The binder covered a largely helical, hydrophobic surface of the cell division protein SepF from Eubacteriales, bordered by strands and charged side chains. The binder was a nanobody (VHH). All structures were computed, and the effect of each mutation was inferred from a model's assessment of the interface rather than measured.

Target sequence: MEDNLDWEEPLTLEDVADLPRYQAESFSDAPELIQWVRKEEPFVLSVEDMPSEISRRIVDFLCGAVFLAGGRIRRLTMDHFLITPPED

Starting binder sequence: ELQLVESGGGLVQAGGSLTVSCAASGRPISSYSVGWSRQAPGKERELVAGIFRDDLLLYADTVKGRFTISRDNAKNTLYLQMNSLKPEDTAMYYCAANRLDPNGGESGYWGQGTQVTVSG

Computed backbone of the complex, before any changes:
């Protein structure tokens, strides 16, 4: 009876290839990432070149900031995240 | 389950001050990134101020120097002190708390908002 037929189709990195990508290098990227969030345009964050402990910190920070801005963040791969603005 | 309730909004004259509060229940806010957003009629919701991991603070450029976010973990309450208020600060102010799931999904909560109206 609890059949969930309305699951969202998984997005892949190729599905969003046309979106801007931000390649983070260190936590010092946080101020610029906030500028990208404030543009309210969708983008992909890549953390693939970062040590996992540092990438976790910037992803945690961005997740909170995106949420406060009314947007959404979802994981695409181990190291890639899709950030979307509030739906309109 | 985390519940957030804002209070303290009201009508204030330009140049005045006001503090809004967000009482949390169900879970400690100390384990979340927390903050305030606002939405004016006909405009998009915007981030106002946040307290993030390691007490990192963020303020919107439009409120820097005038607004102060703070948190009292013992009272499970978030505050926004607003000084030098301007008519353009008129908005519904929402409290929010968010924590990242290990799978990268959103796991967050919003309050229902408290109205701040700045006249003059």
């Amino acid at each position: 009876m609890e059949d969930n037929l309305d699951w969202e189709e998984p997005l892949t990195l190729e599905d969003v290839a046309d979106l801007p990508r931000y390649q983070a290098e260190s936590f010092s990227d946080a101020p610029e990432l906030i500028q990208w969030v404030r543009k309210e345009e969708p983008f992909v964050l890549s953390v693939e070149d970062m040590p996992s402990e540092i990438s976790r910190r910037i992803v945690d920070f961005l997740c909170g900031a995106v949420f406060l801005a009314g947007g959404r963040i979802r994981r695409l791969t181990m190291d890639h995240f899709l950030i979307t603005p509030p739906e309109d | 389950e985390l519940q957030l309730v804002e209070s303290g909004g009201g009508l204030v004259q330009a140049g005045g001050s006001l503090t809004v509060s967000c009482a949390a229940s169900g879970r400690p806010i100390s384990s979340y990134s927390v903050g305030w957003s606002r939405q004016a009629p006909g405009k998009e919701r915007e981030l106002v101020a946040g307290i993030f991991r390691d007490d990192l603070l963020l303020y919107a450029d439009t409120v820097k120097g005038r607004f102060t976010i703070s948190r009292d973990n013992a009272k499970n309450t978030l505050y926004l002190q607003m000084n030098s208020l301007k008519p353009e600060d008129t908005a519904m102010y929402y409290c929010a708390a968010n924590r990242l799931d290990p799978n990268g999904g959103e796991s967050g909560y919003w309050g229902q908002g408290t109205q701040v109206t700045v006249s003059g």

Residues were numbered sequentially along each chain, not by an antibody scheme. Each variant was made from the running best and compared with it.

## Variant 1: L56->S

Binder L56, in CDR2, lay against target F27 and F61. Once L56->S was made, the binder was predicted to grip the target more tightly than the starting design did, and the mutation was kept. Serine only grazed the two rings, while binder N98 gained contact with target C63 and binder R53 lost its salt bridge to target D60. The smaller side chain may have let the loops settle differently.

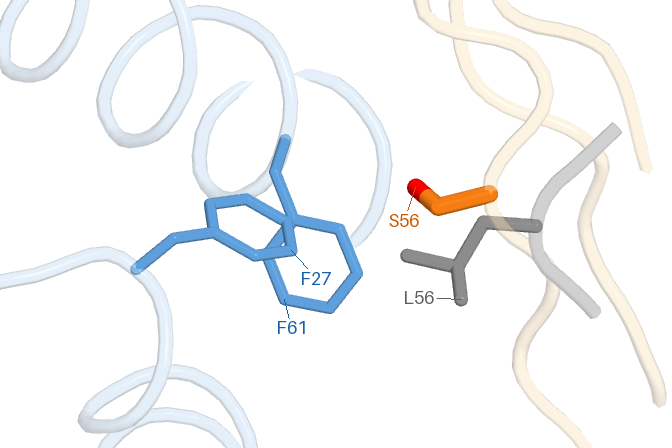
L56->S beside target F27 and F61, with the old side chain in gray, the new one in orange and target residues in blue. Here and below, any dashes link polar atoms that lie close in one sampled model; the discussion ignores those that don't recur across predictions.

## Variant 2: L100->M

Binder L100, in CDR3, rested on target C63. L100->M had a neutral influence on predicted binding and was not kept. Methionine reached target I73 and F81 as well as C63, but a salt bridge between binder D61 and target R38 disappeared. Either hydrophobic side chain seemed adequate here.

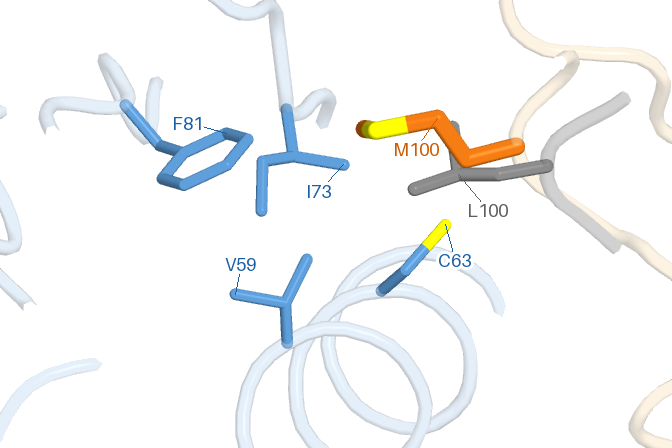
L100->M with target V59, C63, I73 and F81.

## Variant 3: G105->I

Binder G105, in CDR3, had no lasting contact with the target. Once G105->I was introduced, the nanobody became a tighter binder in the model, and this variant became the running best. Isoleucine made no lasting contact either, so the contacts did not explain the gain. Replacing a flexible glycine may have restricted the loop's shape.

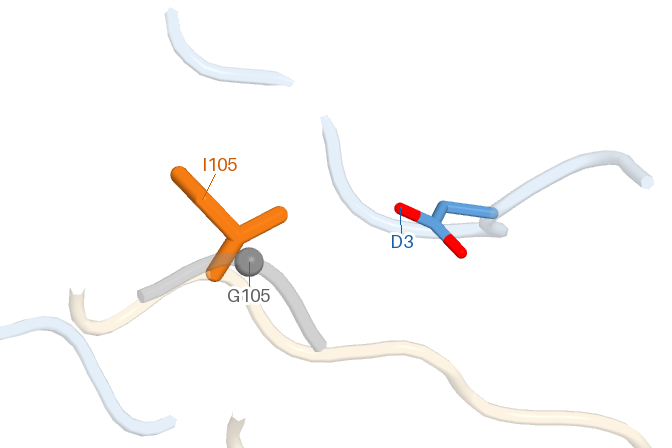
G105->I with target D3.

## Variant 4: R27->V

Binder R27, in CDR1, did not consistently touch the target. Upon R27->V, the complex was predicted to form about as readily, and the running best stood. Valine also stayed out of the interface, which probably explained why losing the charge mattered little.

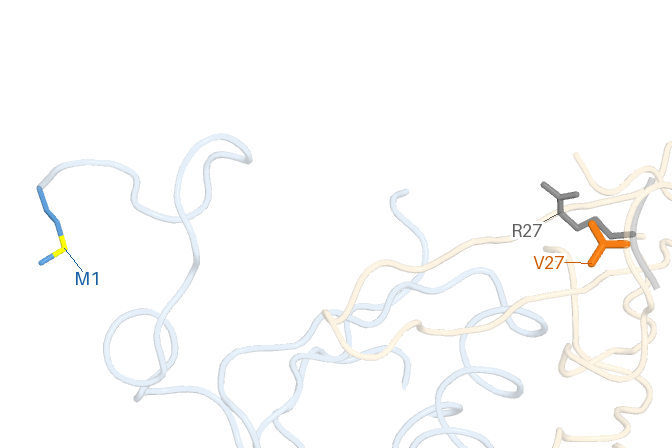
R27->V with target M1.

## Variant 5: A97->Y

Binder A97, near the start of CDR3, only brushed target F67. With A97->Y, the binder was expected to grip far more loosely than the running best, and alanine was retained. The variant could not be placed reliably on the target, leaving no contacts to interpret. A bulky ring may have disturbed the base of the loop.

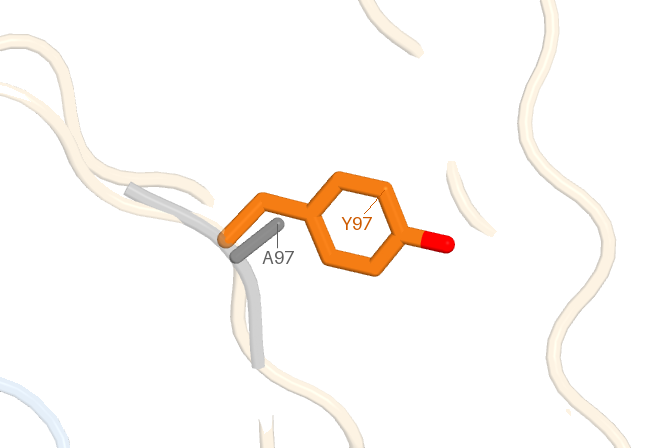
A97->Y, with no target residue near enough to be drawn.

## Variant 6: N103->D

Binder N103, in CDR3, made marginal contact with target R75. N103->D neither favored nor disfavored modelled binding and was set aside. Although opposite in charge to that arginine, aspartate formed no stable target contact, perhaps because it remained exposed to solvent.

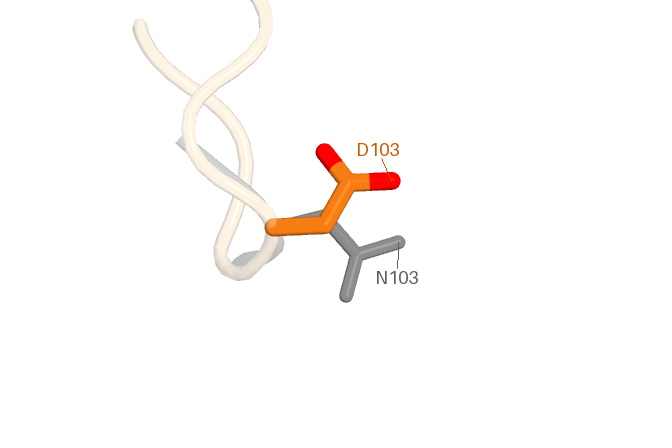
N103->D, with no target residue within drawing range.

## Variant 7: F52->I

Binder F52, in CDR2, lay across target F61, G64, A65 and L68. Once F52->I was introduced, the nanobody became a much weaker binder by prediction, so phenylalanine stayed. Isoleucine contacted only target D60 and F61, and binder E106 lost its contact with target C63. Glycine and alanine leave a shallow stretch on a helix, which a flat ring probably covered better than a branched chain.

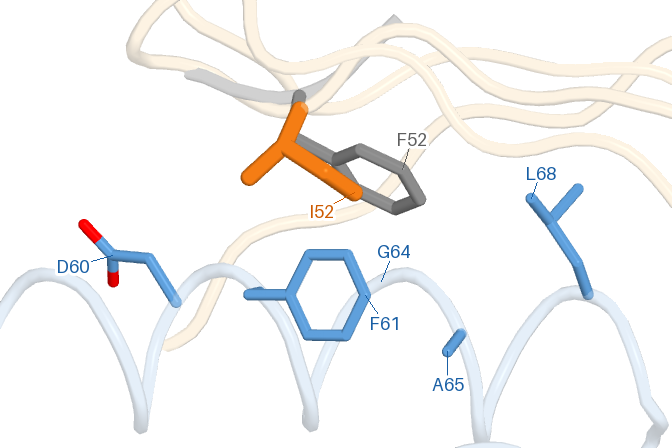
F52->I against target D60, F61, G64, A65 and L68.

## Variant 8: N103->E

Binder N103 still sat at the fringe of target R75. Upon N103->E, the modelled complex formed about as readily as before, and the mutation was not carried forward. Despite its longer reach, glutamate only skimmed the arginine. Together with the aspartate variant, this suggested that negative charge here offered little.

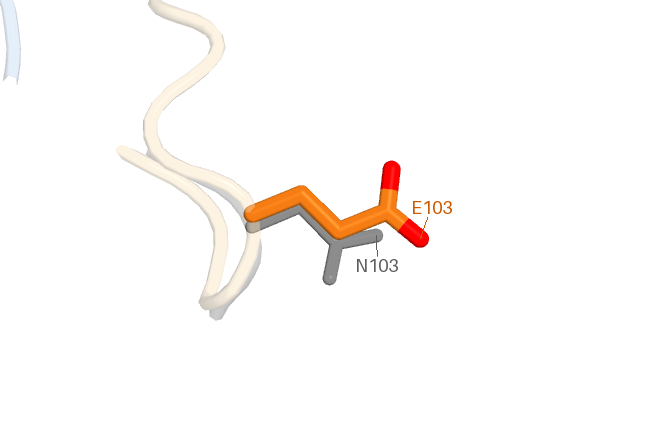
N103->E, with no target residue close enough to appear.

## Variant 9: R53->K

In the running best, binder R53 of CDR2 scarcely touched target D60. Once R53->K was made, the binder was predicted to grip about as tightly, and arginine was retained. Lysine lay near the likewise positive target R56, and the salt bridge from binder D61 to target R38 was lost. Neither change appeared costly, possibly because water screens exposed charges.

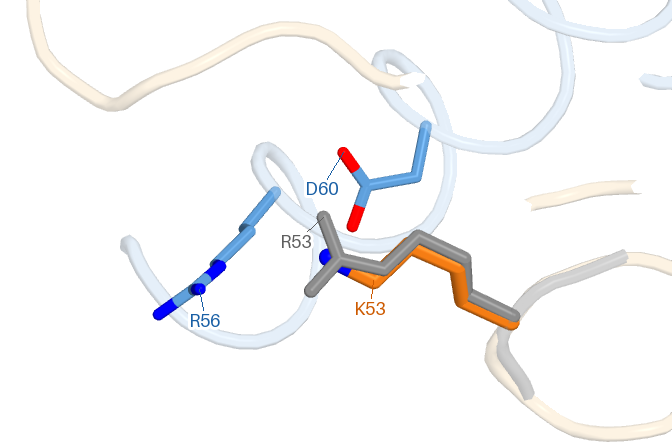
R53->K near target R56 and D60.

## Variant 10: E106->H

Binder E106, in CDR3, leaned on target C63. E106->H disfavored predicted binding and was dropped. Histidine contacted target C63, F67 and I73, but binder F52 left target L68, binder D61 left target R38, and binder N98 lost a hydrogen bond to the backbone of target C63. The ring may have shifted its neighbors, although the contacts did not single out a cause.

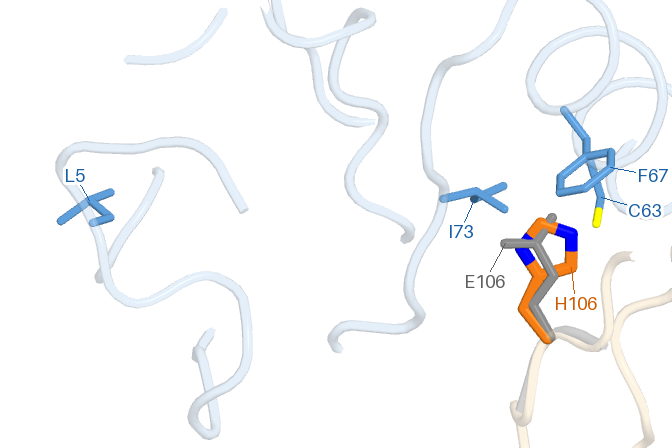
E106->H with target L5, C63, F67 and I73.

## Variant 11: D54->Q

Binder D54, in CDR2, lay against target R57 and formed a salt bridge with it. With D54->Q introduced, the nanobody became a weaker binder in the model, and aspartate stayed. Glutamine still touched the arginine and hydrogen-bonded to it, but a neutral amide apparently could not replace the charge pair.

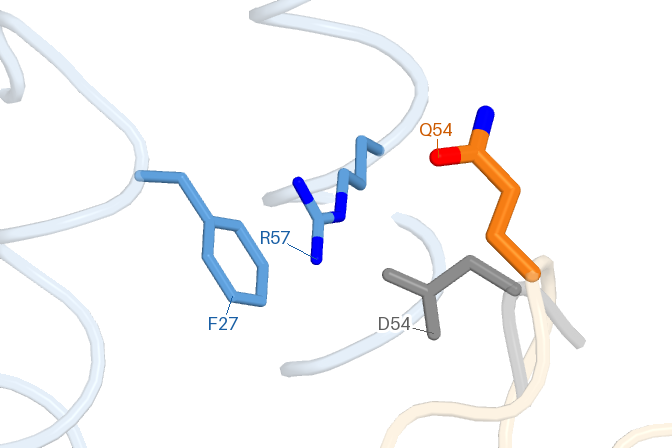
D54->Q beside target F27 and R57.

## Variant 12: G35->D

Binder G35, at the end of CDR1, lightly touched target L68. Upon G35->D, the complex was predicted to form far less readily, and the mutation was discarded. No dependable binding arrangement emerged. The likely difficulty was fitting a charged side chain into a tight space beside a hydrophobic surface.

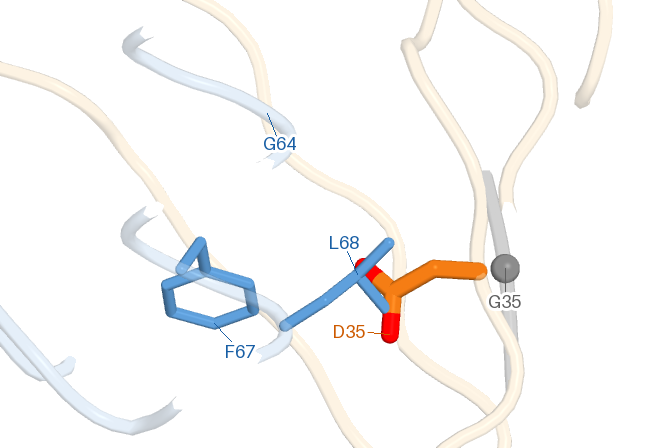
G35->D laid onto the earlier design's pose, with target G64, F67 and L68.

## Variant 13: N98->V

Binder N98, in CDR3, contacted target C63 and F67 and hydrogen-bonded to the C63 backbone. Once N98->V was made, the binder was expected to grip more tightly than the running best, which it replaced. Valine kept both contacts without the hydrogen bond, suggesting that a nonpolar side chain suited this patch better. The gain came even though binder F52, D61 and E106 lost their respective contacts with target L68, R38 and C63, so these seemed dispensable.

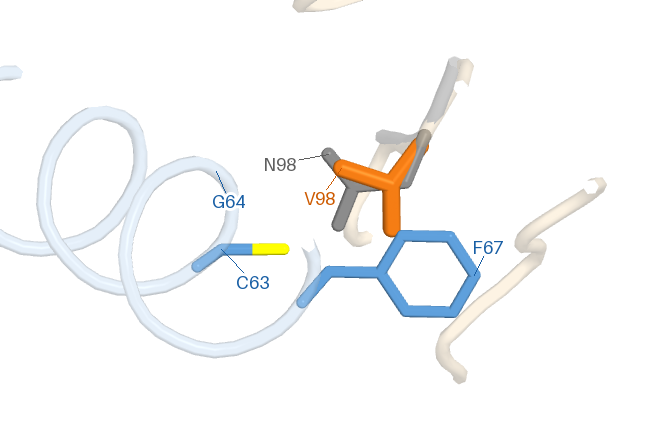
N98->V against target C63, G64 and F67.

## Variant 14: P102->D

Binder P102, in CDR3, grazed target R75. P102->D had a neutral influence on computed binding and was not kept. Aspartate formed a salt bridge with target R56, whose benefit may have been offset by the loss of proline's rigidity.

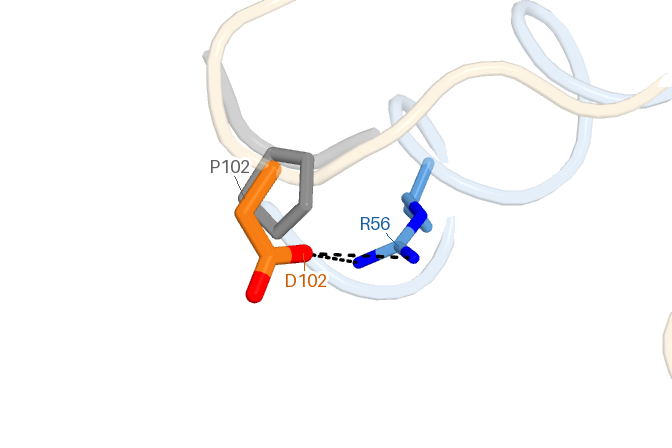
P102->D with target R56.

## Variant 15: R53->L

Binder R53 now rested against target D60. Once R53->L was introduced, the nanobody was predicted to be neither a tighter nor a weaker binder, and the running best stood. Leucine touched the same aspartate. Since arginine, lysine and leucine fared alike, positive charge seemed unnecessary here.

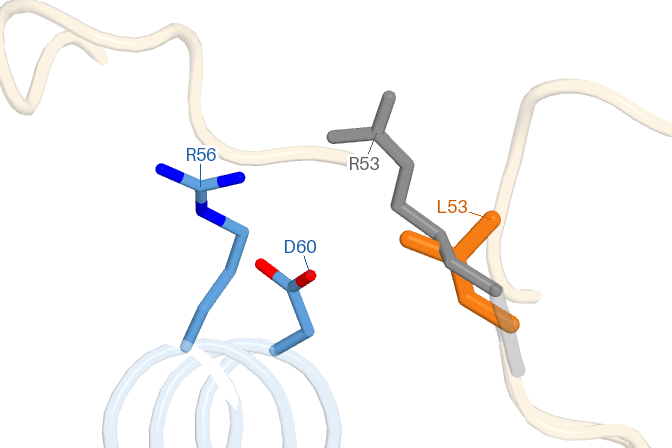
R53->L near target R56 and D60.

## Variant 16: D54->A

Binder D54 was still paired with target R57. Upon D54->A, the modelled complex formed less readily, and aspartate was again retained. Alanine hardly reached the arginine, although binder F52 regained contact with target L68. As with glutamine, loss of the salt bridge was the probable cause.

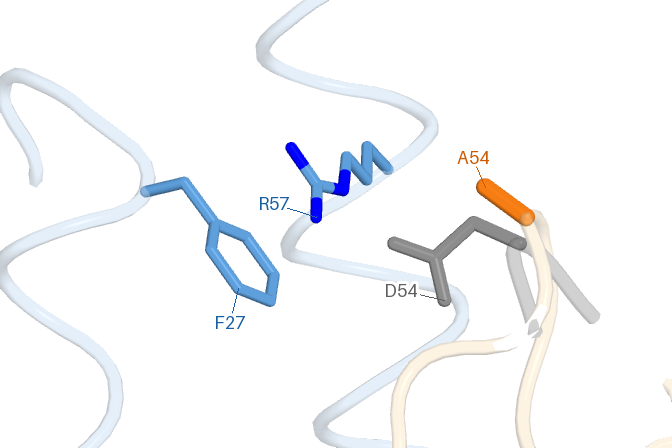
D54->A beside target F27 and R57.

## Variant 17: F52->Y

Binder F52 covered target F61, G64 and A65. Once F52->Y was made, the binder was predicted to grip far more loosely than the running best, and the mutation was rejected. Tyrosine contacted only target F61, and binder R53 came away from target D60. The added hydroxyl probably could not be buried against the helix, so tyrosine, like isoleucine, failed to cover the shallow stretch.

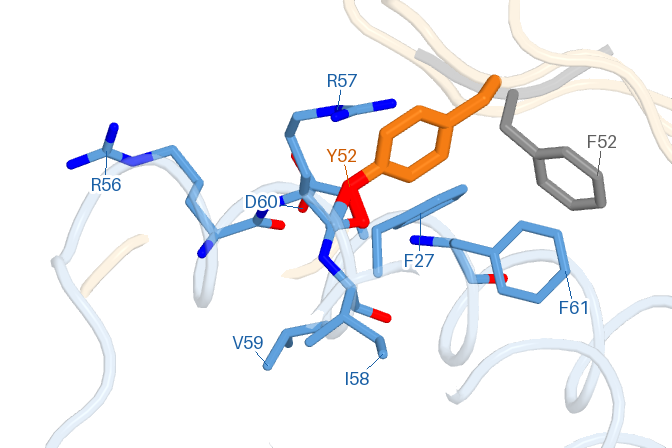
F52->Y with target F27 and the segment from R56 to F61.

## The resulting design

The overall best design carried L56->S, G105->I and N98->V. Its predicted binding was far better than that of the starting design, and its interface was modelled with confidence.

Final binder sequence: ELQLVESGGGLVQAGGSLTVSCAASGRPISSYSVGWSRQAPGKERELVAGIFRDDSLLYADTVKGRFTISRDNAKNTLYLQMNSLKPEDTAMYYCAAVRLDPNGIESGYWGQGTQVTVSG

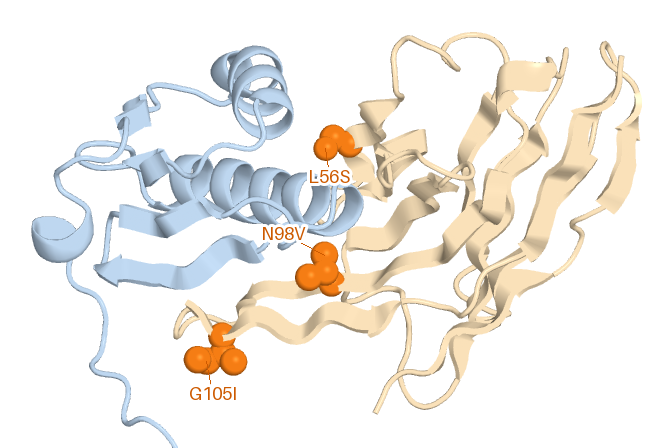
The whole final complex, with the target in pale blue, the binder in pale orange and the side chains that differ from the start as orange spheres.

The predictions favored close hydrophobic coverage of the target helix from F61 to L68. This meant phenylalanine at binder position 52, over target F61, G64 and A65, and valine at position 98, against target C63 and F67, with leucine or methionine at position 100. Binder L47, A96 and W110 also covered this helix, binder S37 hydrogen-bonded to the backbone of target L68, and binder L58 met target I34, but none of these was varied. The charge pair that most clearly mattered joined binder D54 to target R57.

Elsewhere in the binder, the predictions favored serine over leucine at 56 and isoleucine over glycine at 105, and were indifferent to the changes tried at 27, 53, 102 and 103. They disfavored neutralizing D54 or placing histidine at 106. They weighed most heavily against isoleucine or tyrosine at 52, and against replacing the small G35 with aspartate or the small A97 with tyrosine.